# Minibinder mutations at the surface of a Cytophagales ATPase

The binder covers a patch of a Cytophagales ATPase where a helix, several strands and their connecting loops meet. Aromatic and aliphatic side chains form the hydrophobic center of this surface, with acidic residues and serines around it. All structures and outcomes described here come from computation, and none reflects a measured affinity.

Target sequence: MIKNTFTADFEINASPKMLYPYLNTAGGLAQWFADDVTLDGDKNFLFFWDDSEIKAKVAGQRSNVYVKYEFIDEDEEPSYIEFKLEVNELTEATFLVVTDHSSNFDDEELFEMWEQMVSSLKEIVGG

Starting minibinder sequence: GDDDDEGLSLAEVKARLAAAETPEEALRLIVNVQENNPGAAVLLRQLFFIATPDDPALKRRFSEAMKGKDKEEAIARYEAAKAEDEAEEERRRQ

The predicted pose of the binder on its target:
Amino acid sequence: MIKNTFTADFEINASPKMLYPYLNTAGGLAQWFADDVTLDGDKNFLFFWDDSEIKAKVAGQRSNVYVKYEFIDEDEEPSYIEFKLEVNELTEATFLVVTDHSSNFDDEELFEMWEQMVSSLKEIVGG
Amino acid sequence: GDDDDEGLSLAEVKARLAAAETPEEALRLIVNVQENNPGAAVLLRQLFFIATPDDPALKRRFSEAMKGKDKEEAIARYEAAKAEDEAEEERRRQ
């Protein structure tokens, strides 16, 4: 199975310090990314959509910069999602850069799906 | 099955979900995507919502189905959940 690496960025009117807790904490992710999020005893993230549970480990992170989630599944090549925060040095605009390496899709519908989810985050943080 | 659904774009999958005449047709499309993209949890959630709008019983059946490790198990789980619902409905009529 060949997975595509999809990447998109979204301008958000909030600082990296404001945004990062919504990306790296169970409570923050539960506000926009999944219906519920908990941690198990090994600090793995458990994401819930309706009755469906998906487990991920944090493959890397740096405060106010990025967090990468590697999904724990039976697939030989791990699927992952990475959230990265970038600030344009000239405009001071903050961008959320989403990388999605989980599917073989890379068409406009995948961008629209992420845009819709990030729209929920924008409403929460005011921007 | 619908093995001919391999290689569809996401736009084509969504269009077929919208055009599905039966829940089983919609489920087979989602299971095909799941088999080809087992780690695509975010995508699969979106497709789930398209396939099961405002139908709690169907959401439950699909949720059970998607716990299956492959298409055969997913279909078996769906049929069992459906049969359970139908048996419960029959008891309420009596």

The 94-residue binder initially engages the target through its first helix (Leu10, Ala11 and Lys14), a loop (Asn37 and Ala40) and its third helix (Ala41, Val42, Leu43, Arg45, Gln46 and Phe48). All mutations are in the binder. Each candidate is made from and compared with the baseline, meaning the best design up to that point.

## Candidate 1: Gly39→His

Gly39→His makes predicted binding much weaker. This loop glycine lies at the limit of contact with target Phe71, Asp73, Ser79 and Ser102, and the mutant cannot be placed reliably on the target. An imidazole ring may crowd the site, or the loop may need a backbone conformation that glycine adopts more easily. Gly39 is retained.

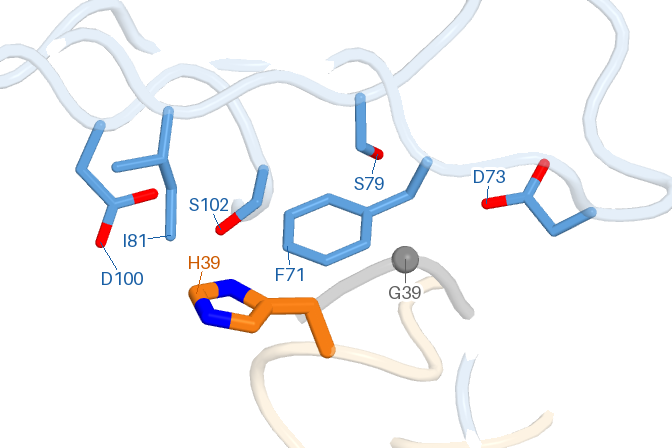
Gly39→His overlaid on the baseline pose near target Phe71, Asp73, Ser79 and Ser102, with the old residue in gray, the new side chain in orange and target residues in blue. Dashes in these pictures mark polar contacts in a single prediction; a bond that most other predictions lack is treated as absent in the text.

## Candidate 2: Lys69→Glu

With Lys69→Glu, predicted affinity falls sharply, and the baseline stands. The loop lysine has no consistent target contact in the starting design, and the mutant's binding mode is uncertain, so contacts do not explain the loss. Repulsion from nearby target Glu74 is one possibility.

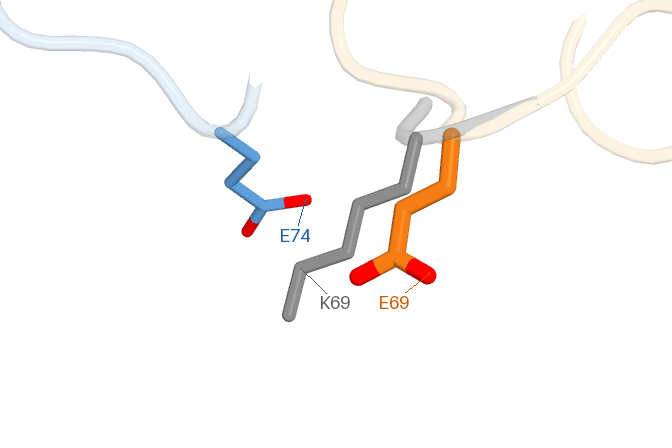
Lys69→Glu overlaid on the baseline pose beside target Glu74.

## Candidate 3: Leu43→Phe

Leu43→Phe is computed to be unfavorable and is not kept. In the third helix, the leucine rests against target Phe105 and Met113, whereas the phenylalanine variant yields no dependable model of the complex. Both residues are hydrophobic, which suggests that the larger, flatter ring is a poorer match in shape.

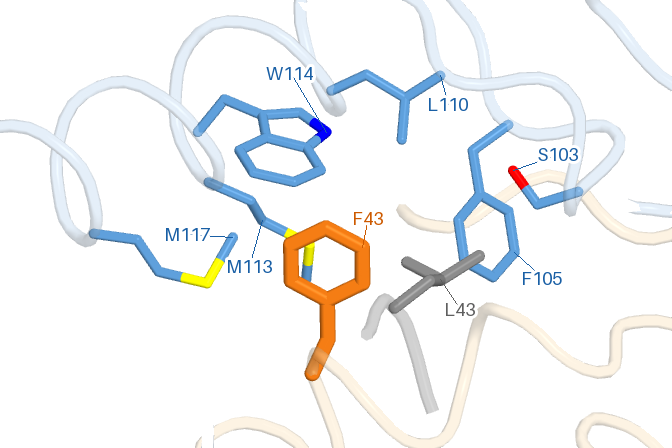
Leu43→Phe with target Phe105, Leu110, Met113 and Trp114.

## Candidate 4: Leu10→Ile + Phe48→Tyr

Predicted binding is greatly reduced by Leu10→Ile + Phe48→Tyr, and neither mutation is carried forward. Binder Leu10 contacts target Phe105, Glu109 and Leu110 and makes a backbone hydrogen bond to Asp107, while binder Phe48 lies against target Asp50. The double mutant has no well-defined placement. Isoleucine moves a branch closer to the helix backbone and tyrosine adds a hydroxyl to the ring, but their effects cannot be separated.

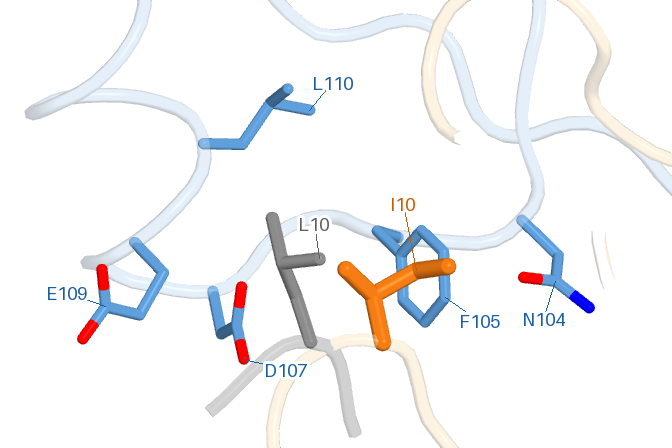
Leu10→Ile overlaid on the baseline pose near target Phe105, Asp107, Glu109 and Leu110.

## Candidate 5: Ala41→Val

Ala41→Val leaves predicted binding essentially unchanged. The alanine, at the start of the third helix, touches target Trp49 and Ile54. Valine keeps these contacts and reaches target Phe71, and binder Ala40 gains contact with target Ser103. A little more hydrophobic surface apparently offers no net benefit here, and the starting design remains the baseline.

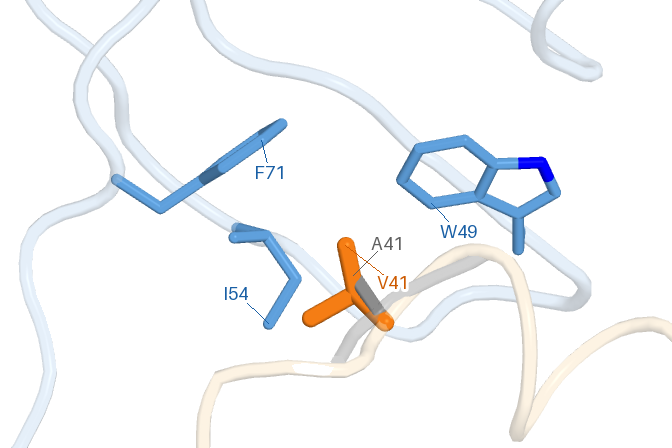
Ala41→Val with target Trp49, Ile54 and Phe71.

## Candidate 6: Leu10→Arg

Leu10→Arg is expected to reduce affinity substantially. The leucine's contacts with target Phe105, Glu109 and Leu110 give way to a complex too uncertain to interpret. Although target Asp107 and Glu109 offer negative charge nearby, the position probably depends more on nonpolar packing, for which a guanidinium group is poorly suited. Leucine stays.

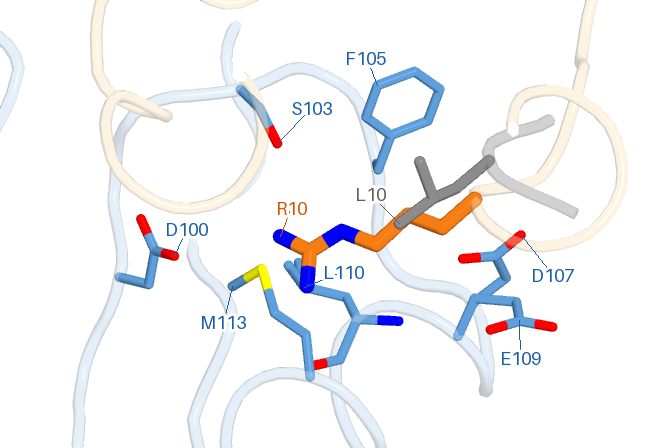
Leu10→Arg overlaid on the baseline pose near target Phe105, Asp107, Glu109 and Leu110.

## Candidate 7: Val42→Leu

Predicted affinity falls steeply with Val42→Leu, which is set aside. The valine projects from the third helix into the target's hydrophobic center, among Phe33, Trp49, Ile81, Met113, Trp114 and Met117. No reliable arrangement emerges for the leucine variant. Such an enclosed site may have no room for an extra carbon and a different branch point.

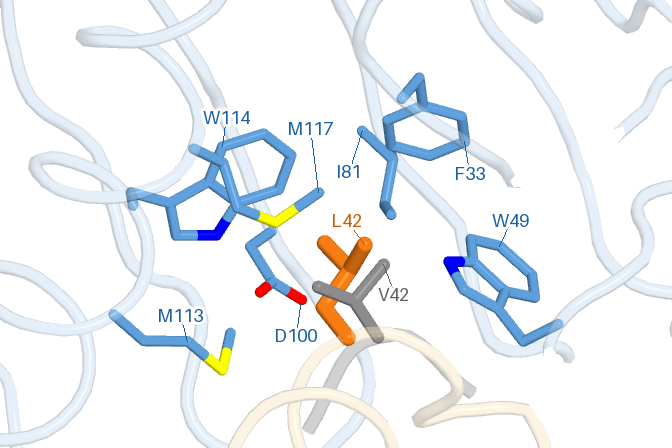
Val42→Leu among target Phe33, Trp49, Ile81, Met113, Trp114 and Met117.

## Candidate 8: Pro38→His

Pro38→His is computed to be strongly unfavorable, so the baseline is kept. The loop proline only grazes target Asp75, and the mutant's position on the target is unresolved. So marginal a contact hardly accounts for the result. Proline restricts backbone rotation and may instead help shape the loop leading into the third helix.

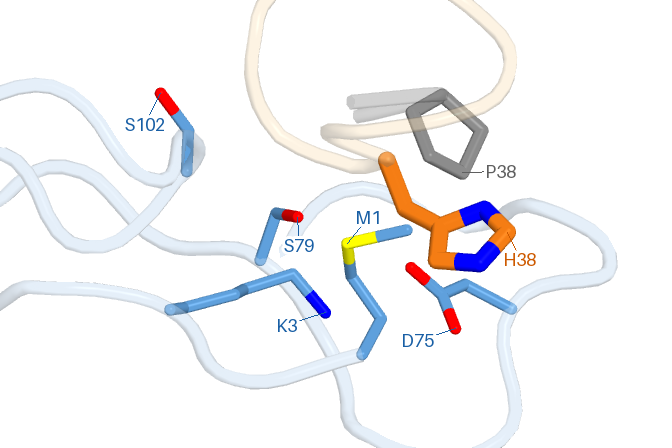
Pro38→His overlaid on the baseline pose near target Met1, Lys3, Asp75, Ser79 and Ser102.

## Candidate 9: Ala41→His + Phe48→Gln

Ala41→His + Phe48→Gln makes predicted binding much stronger, and this candidate becomes the baseline. Where alanine touches target Trp49 and Ile54, histidine lies against Ile54 and Phe71 and forms a hydrogen bond to Asp73. At binder position 48, the ring's contact with target Asp50 is replaced by a glancing approach of glutamine to Asp50 and Ser52.

Elsewhere, binder Gly39 gains a backbone hydrogen bond to target Ser79, and binder Ala40 meets target Ser103. Binder Arg45 comes into contact with target Ser52 and loses its salt bridge to Asp35. Histidine plausibly suits a boundary between nonpolar and acidic surface, and glutamine may be better solvated than phenylalanine beside a carboxylate. The gain, however, can be assigned only to the pair.

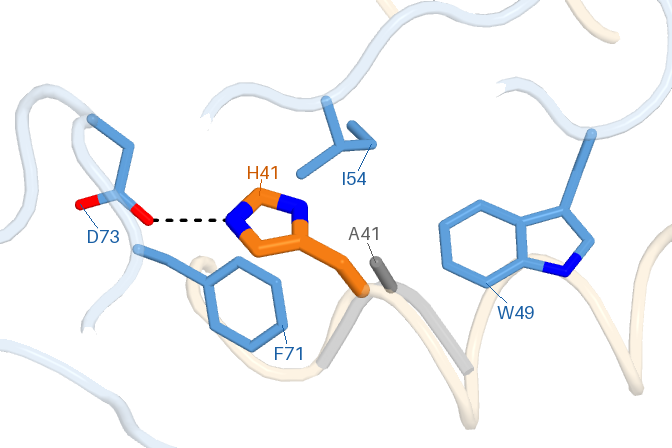
Ala41→His with target Trp49, Ile54, Phe71 and Asp73.

## Candidate 10: Leu10→Pro

With Leu10→Pro, predicted binding is markedly reduced, and the mutation is dropped. Proline still touches target Phe105 and Glu109 but lacks leucine's contact with Leu110 and its backbone hydrogen bond to Asp107. Binder Arg45 also loses its packing against target Ser52. A new salt bridge from binder Lys14 to target Glu112 and a backbone hydrogen bond from binder Gly39 to target Asp75 do not compensate. Proline's shorter reach and missing amide hydrogen are likely contributors.

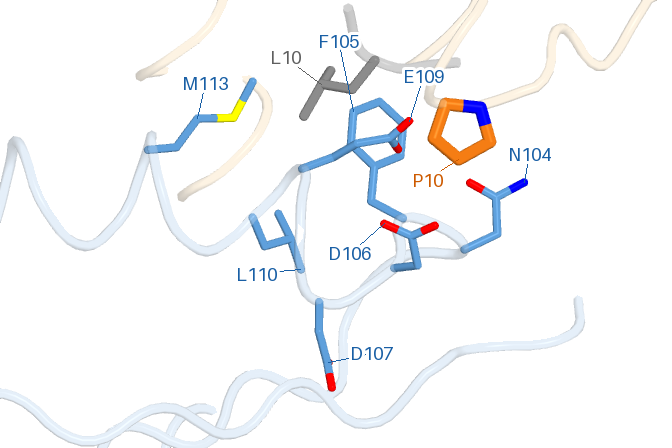
Leu10→Pro with target Phe105, Asp107, Glu109 and Leu110.

## Candidate 11: His41→Leu

His41→Leu causes a large fall in predicted affinity. Leucine preserves the contacts with target Ile54 and Phe71 and adds Trp49, but its side chain cannot hydrogen bond to Asp73. The fall occurs even though binder Leu10 reaches target Met113 and binder Ala11 gains a backbone hydrogen bond to target Asp107. This suggests that histidine's polar interaction is worth more than added nonpolar contact. His41 is retained.

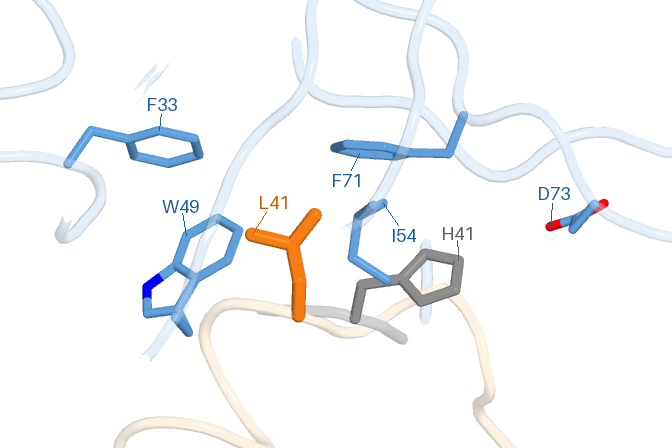
His41→Leu with target Trp49, Ile54, Phe71 and Asp73.

## Candidate 12: Leu43→Phe

Leu43→Phe, now in the baseline containing His41 and Gln48, is computed to be highly unfavorable. Phenylalanine meets the same target residues as leucine, Phe105 and Met113, while binder Arg45 no longer rests against target Ser52. The ring finds no new partner, and its bulk may disturb the seating of the third helix. Leucine is preferred in both backgrounds and stays.

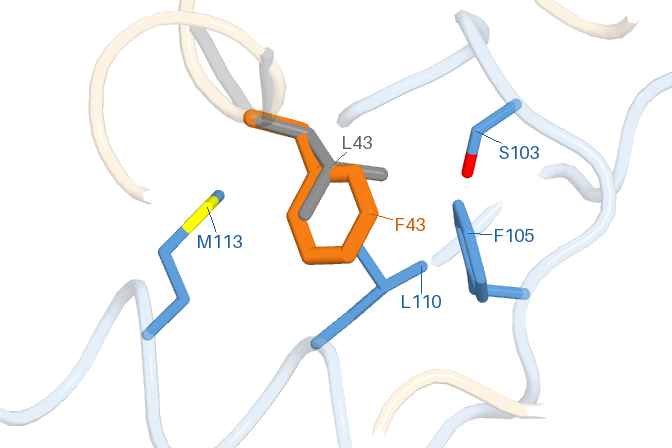
Leu43→Phe with target Ser103, Phe105, Leu110 and Met113.

## Candidate 13: His41→Trp

Predicted binding is far weaker with His41→Trp, and the baseline holds. Tryptophan maintains contact with target Ile54 and Phe71 but loses the hydrogen bond to Asp73. Binder Arg45 regains its salt bridge to target Asp35, while target Ser52 loses its packing with that arginine and its hydrogen bond with binder Ser63. Indole also carries a hydrogen-bond donor, so ring size and donor position appear to matter.

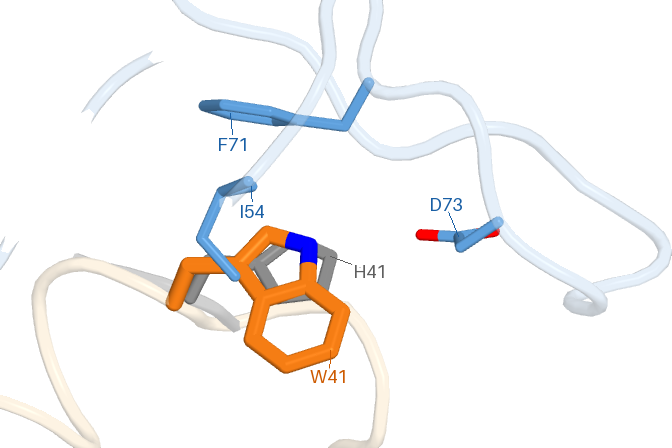
His41→Trp with target Ile54, Phe71 and Asp73.

## Candidate 14: Lys69→Tyr

Lys69→Tyr is expected to reduce affinity greatly and is not adopted. In the present baseline, the lysine forms a salt bridge with target Glu74, which neutral tyrosine cannot reproduce. The mutant complex is too poorly defined to assign contacts. Together with the glutamate variant, this points to a preference for positive charge, although an effect on the binder's own loop is also possible.

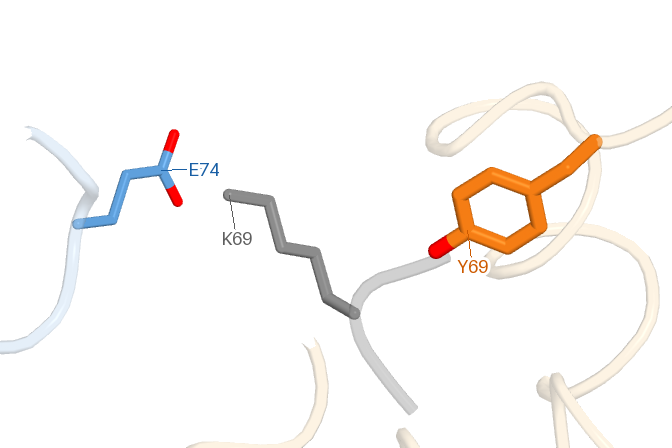
Lys69→Tyr overlaid on the baseline pose beside target Glu74.

## Candidate 15: Arg45→Ala

With Arg45→Ala, predicted affinity rises, and the mutation enters the baseline. The third-helix arginine contacts target Trp49 and Ser52 and hydrogen bonds to the serine, whereas alanine touches only Trp49. Hydrogen bonds appear between the backbone of binder Leu10 and target Glu109, and between binder Ser63 and the backbone of target Asp51. Without its earlier salt bridge, arginine may cost more to immobilize and desolvate than it returns, while a small, helix-favoring residue may let the binder settle better.

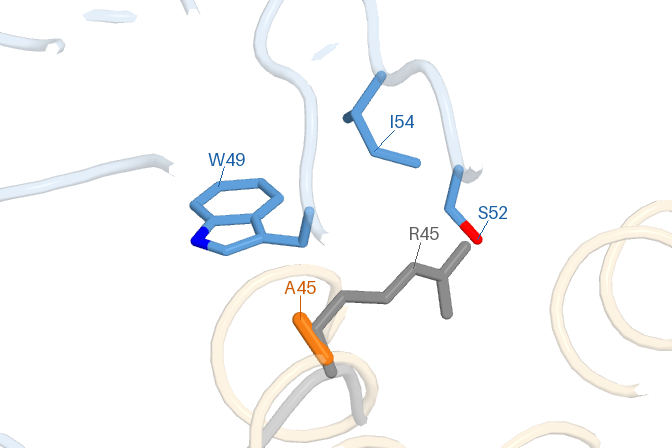
Arg45→Ala with target Trp49, Ser52 and Ile54.

## Candidate 16: Leu8→Gln + Phe49→Glu

Predicted binding is reduced by Leu8→Gln + Phe49→Glu, and both mutations are discarded. At binder loop position 8, leucine and glutamine alike only brush target Phe105. Binder Phe49, in the third helix, has no persistent target contact, but glutamate there puts negative charge near target Asp50, and the salt bridge from binder Lys59 to that aspartate disappears. Repulsion is a plausible cause, though a contribution from position 8 cannot be excluded.

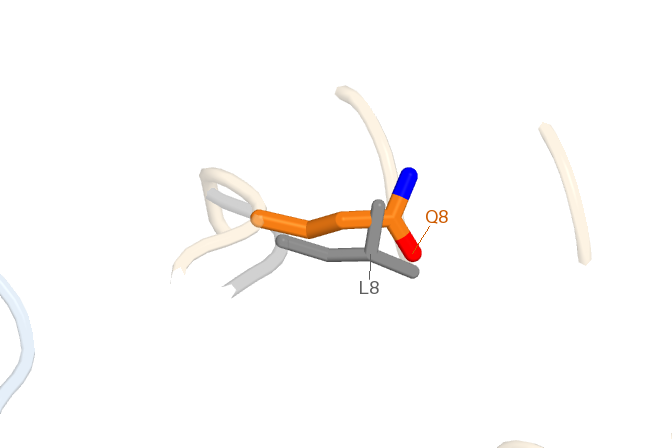
Leu8→Gln, with no target residue close enough to be drawn.

## Candidate 17: Phe49→Lys

Phe49→Lys is computed to be favorable and is carried forward. Unlike the unengaged phenylalanine, lysine forms salt bridges with target Asp35 and Asp50. Binder Val42 also gains contact with target Trp114, as does binder Gln48 with target Asp50. Charge complementarity is the likely explanation, and it agrees with the opposite result for the candidate bearing glutamate here.

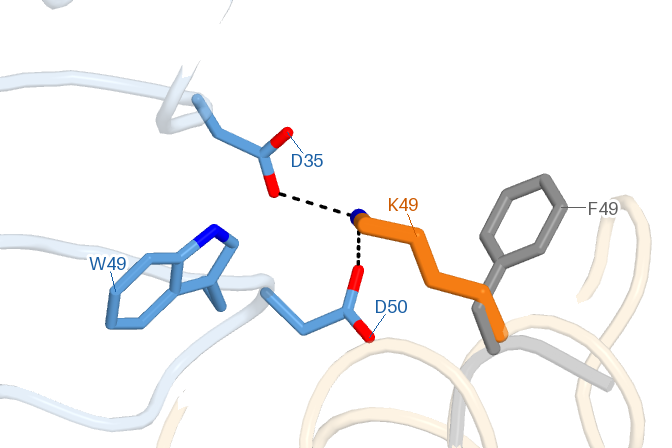
Binder Phe49→Lys with target Asp35, Trp49 and Asp50.

## Ala41→His + Arg45→Ala + Phe48→Gln + Phe49→Lys

Candidate 17 is the best design overall. Its interface is modelled with confidence, and its predicted binding is much stronger than that of the starting design.

Final sequence: GDDDDEGLSLAEVKARLAAAETPEEALRLIVNVQENNPGAHVLLAQLQKIATPDDPALKRRFSEAMKGKDKEEAIARYEAAKAEDEAEEERRRQ

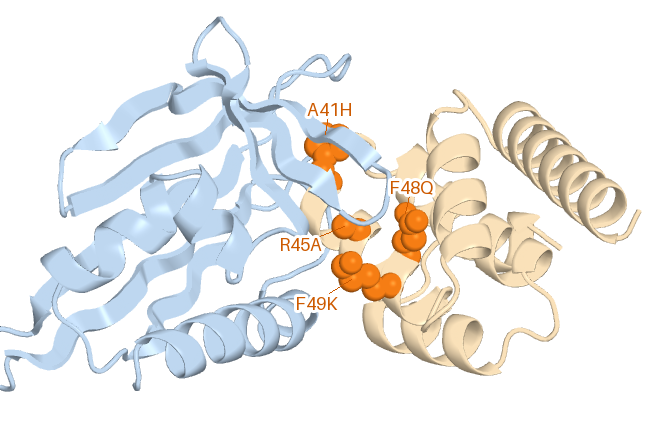
The final complex, with the target in pale blue, the binder in pale orange and the side chains that differ from the start as orange spheres.

## What the predictions favor at this surface

At the hydrophobic center, the predictions favor aliphatic side chains of closely matched shape. Binder Val42 occupies the site lined by target Phe33, Trp49, Ile81, Met113, Trp114 and Met117, while binder Leu10 and Leu43 cover target Phe105. The binder loop beside them fares best with Pro38 and Gly39.

Around this center, the predictions favor polar and positively charged groups. Binder His41 combines nonpolar contact with a hydrogen bond to target Asp73, and binder Lys49 pairs with target Asp35 and Asp50. Binder Gln48, Lys59 and Ser63 engage the target's Asp50–Ser52 segment, though their individual contributions are untested. Alanine is preferred to arginine at binder position 45, and lysine is worth keeping at 69, although it is not among the final interface contacts.

The predictions argue against enlarging binder residues 42 and 43, replacing Leu10 with arginine or proline, introducing histidine at 38 or 39, and exchanging His41 for a larger or purely nonpolar residue. They also suggest keeping acidic side chains away from the target's acidic rim.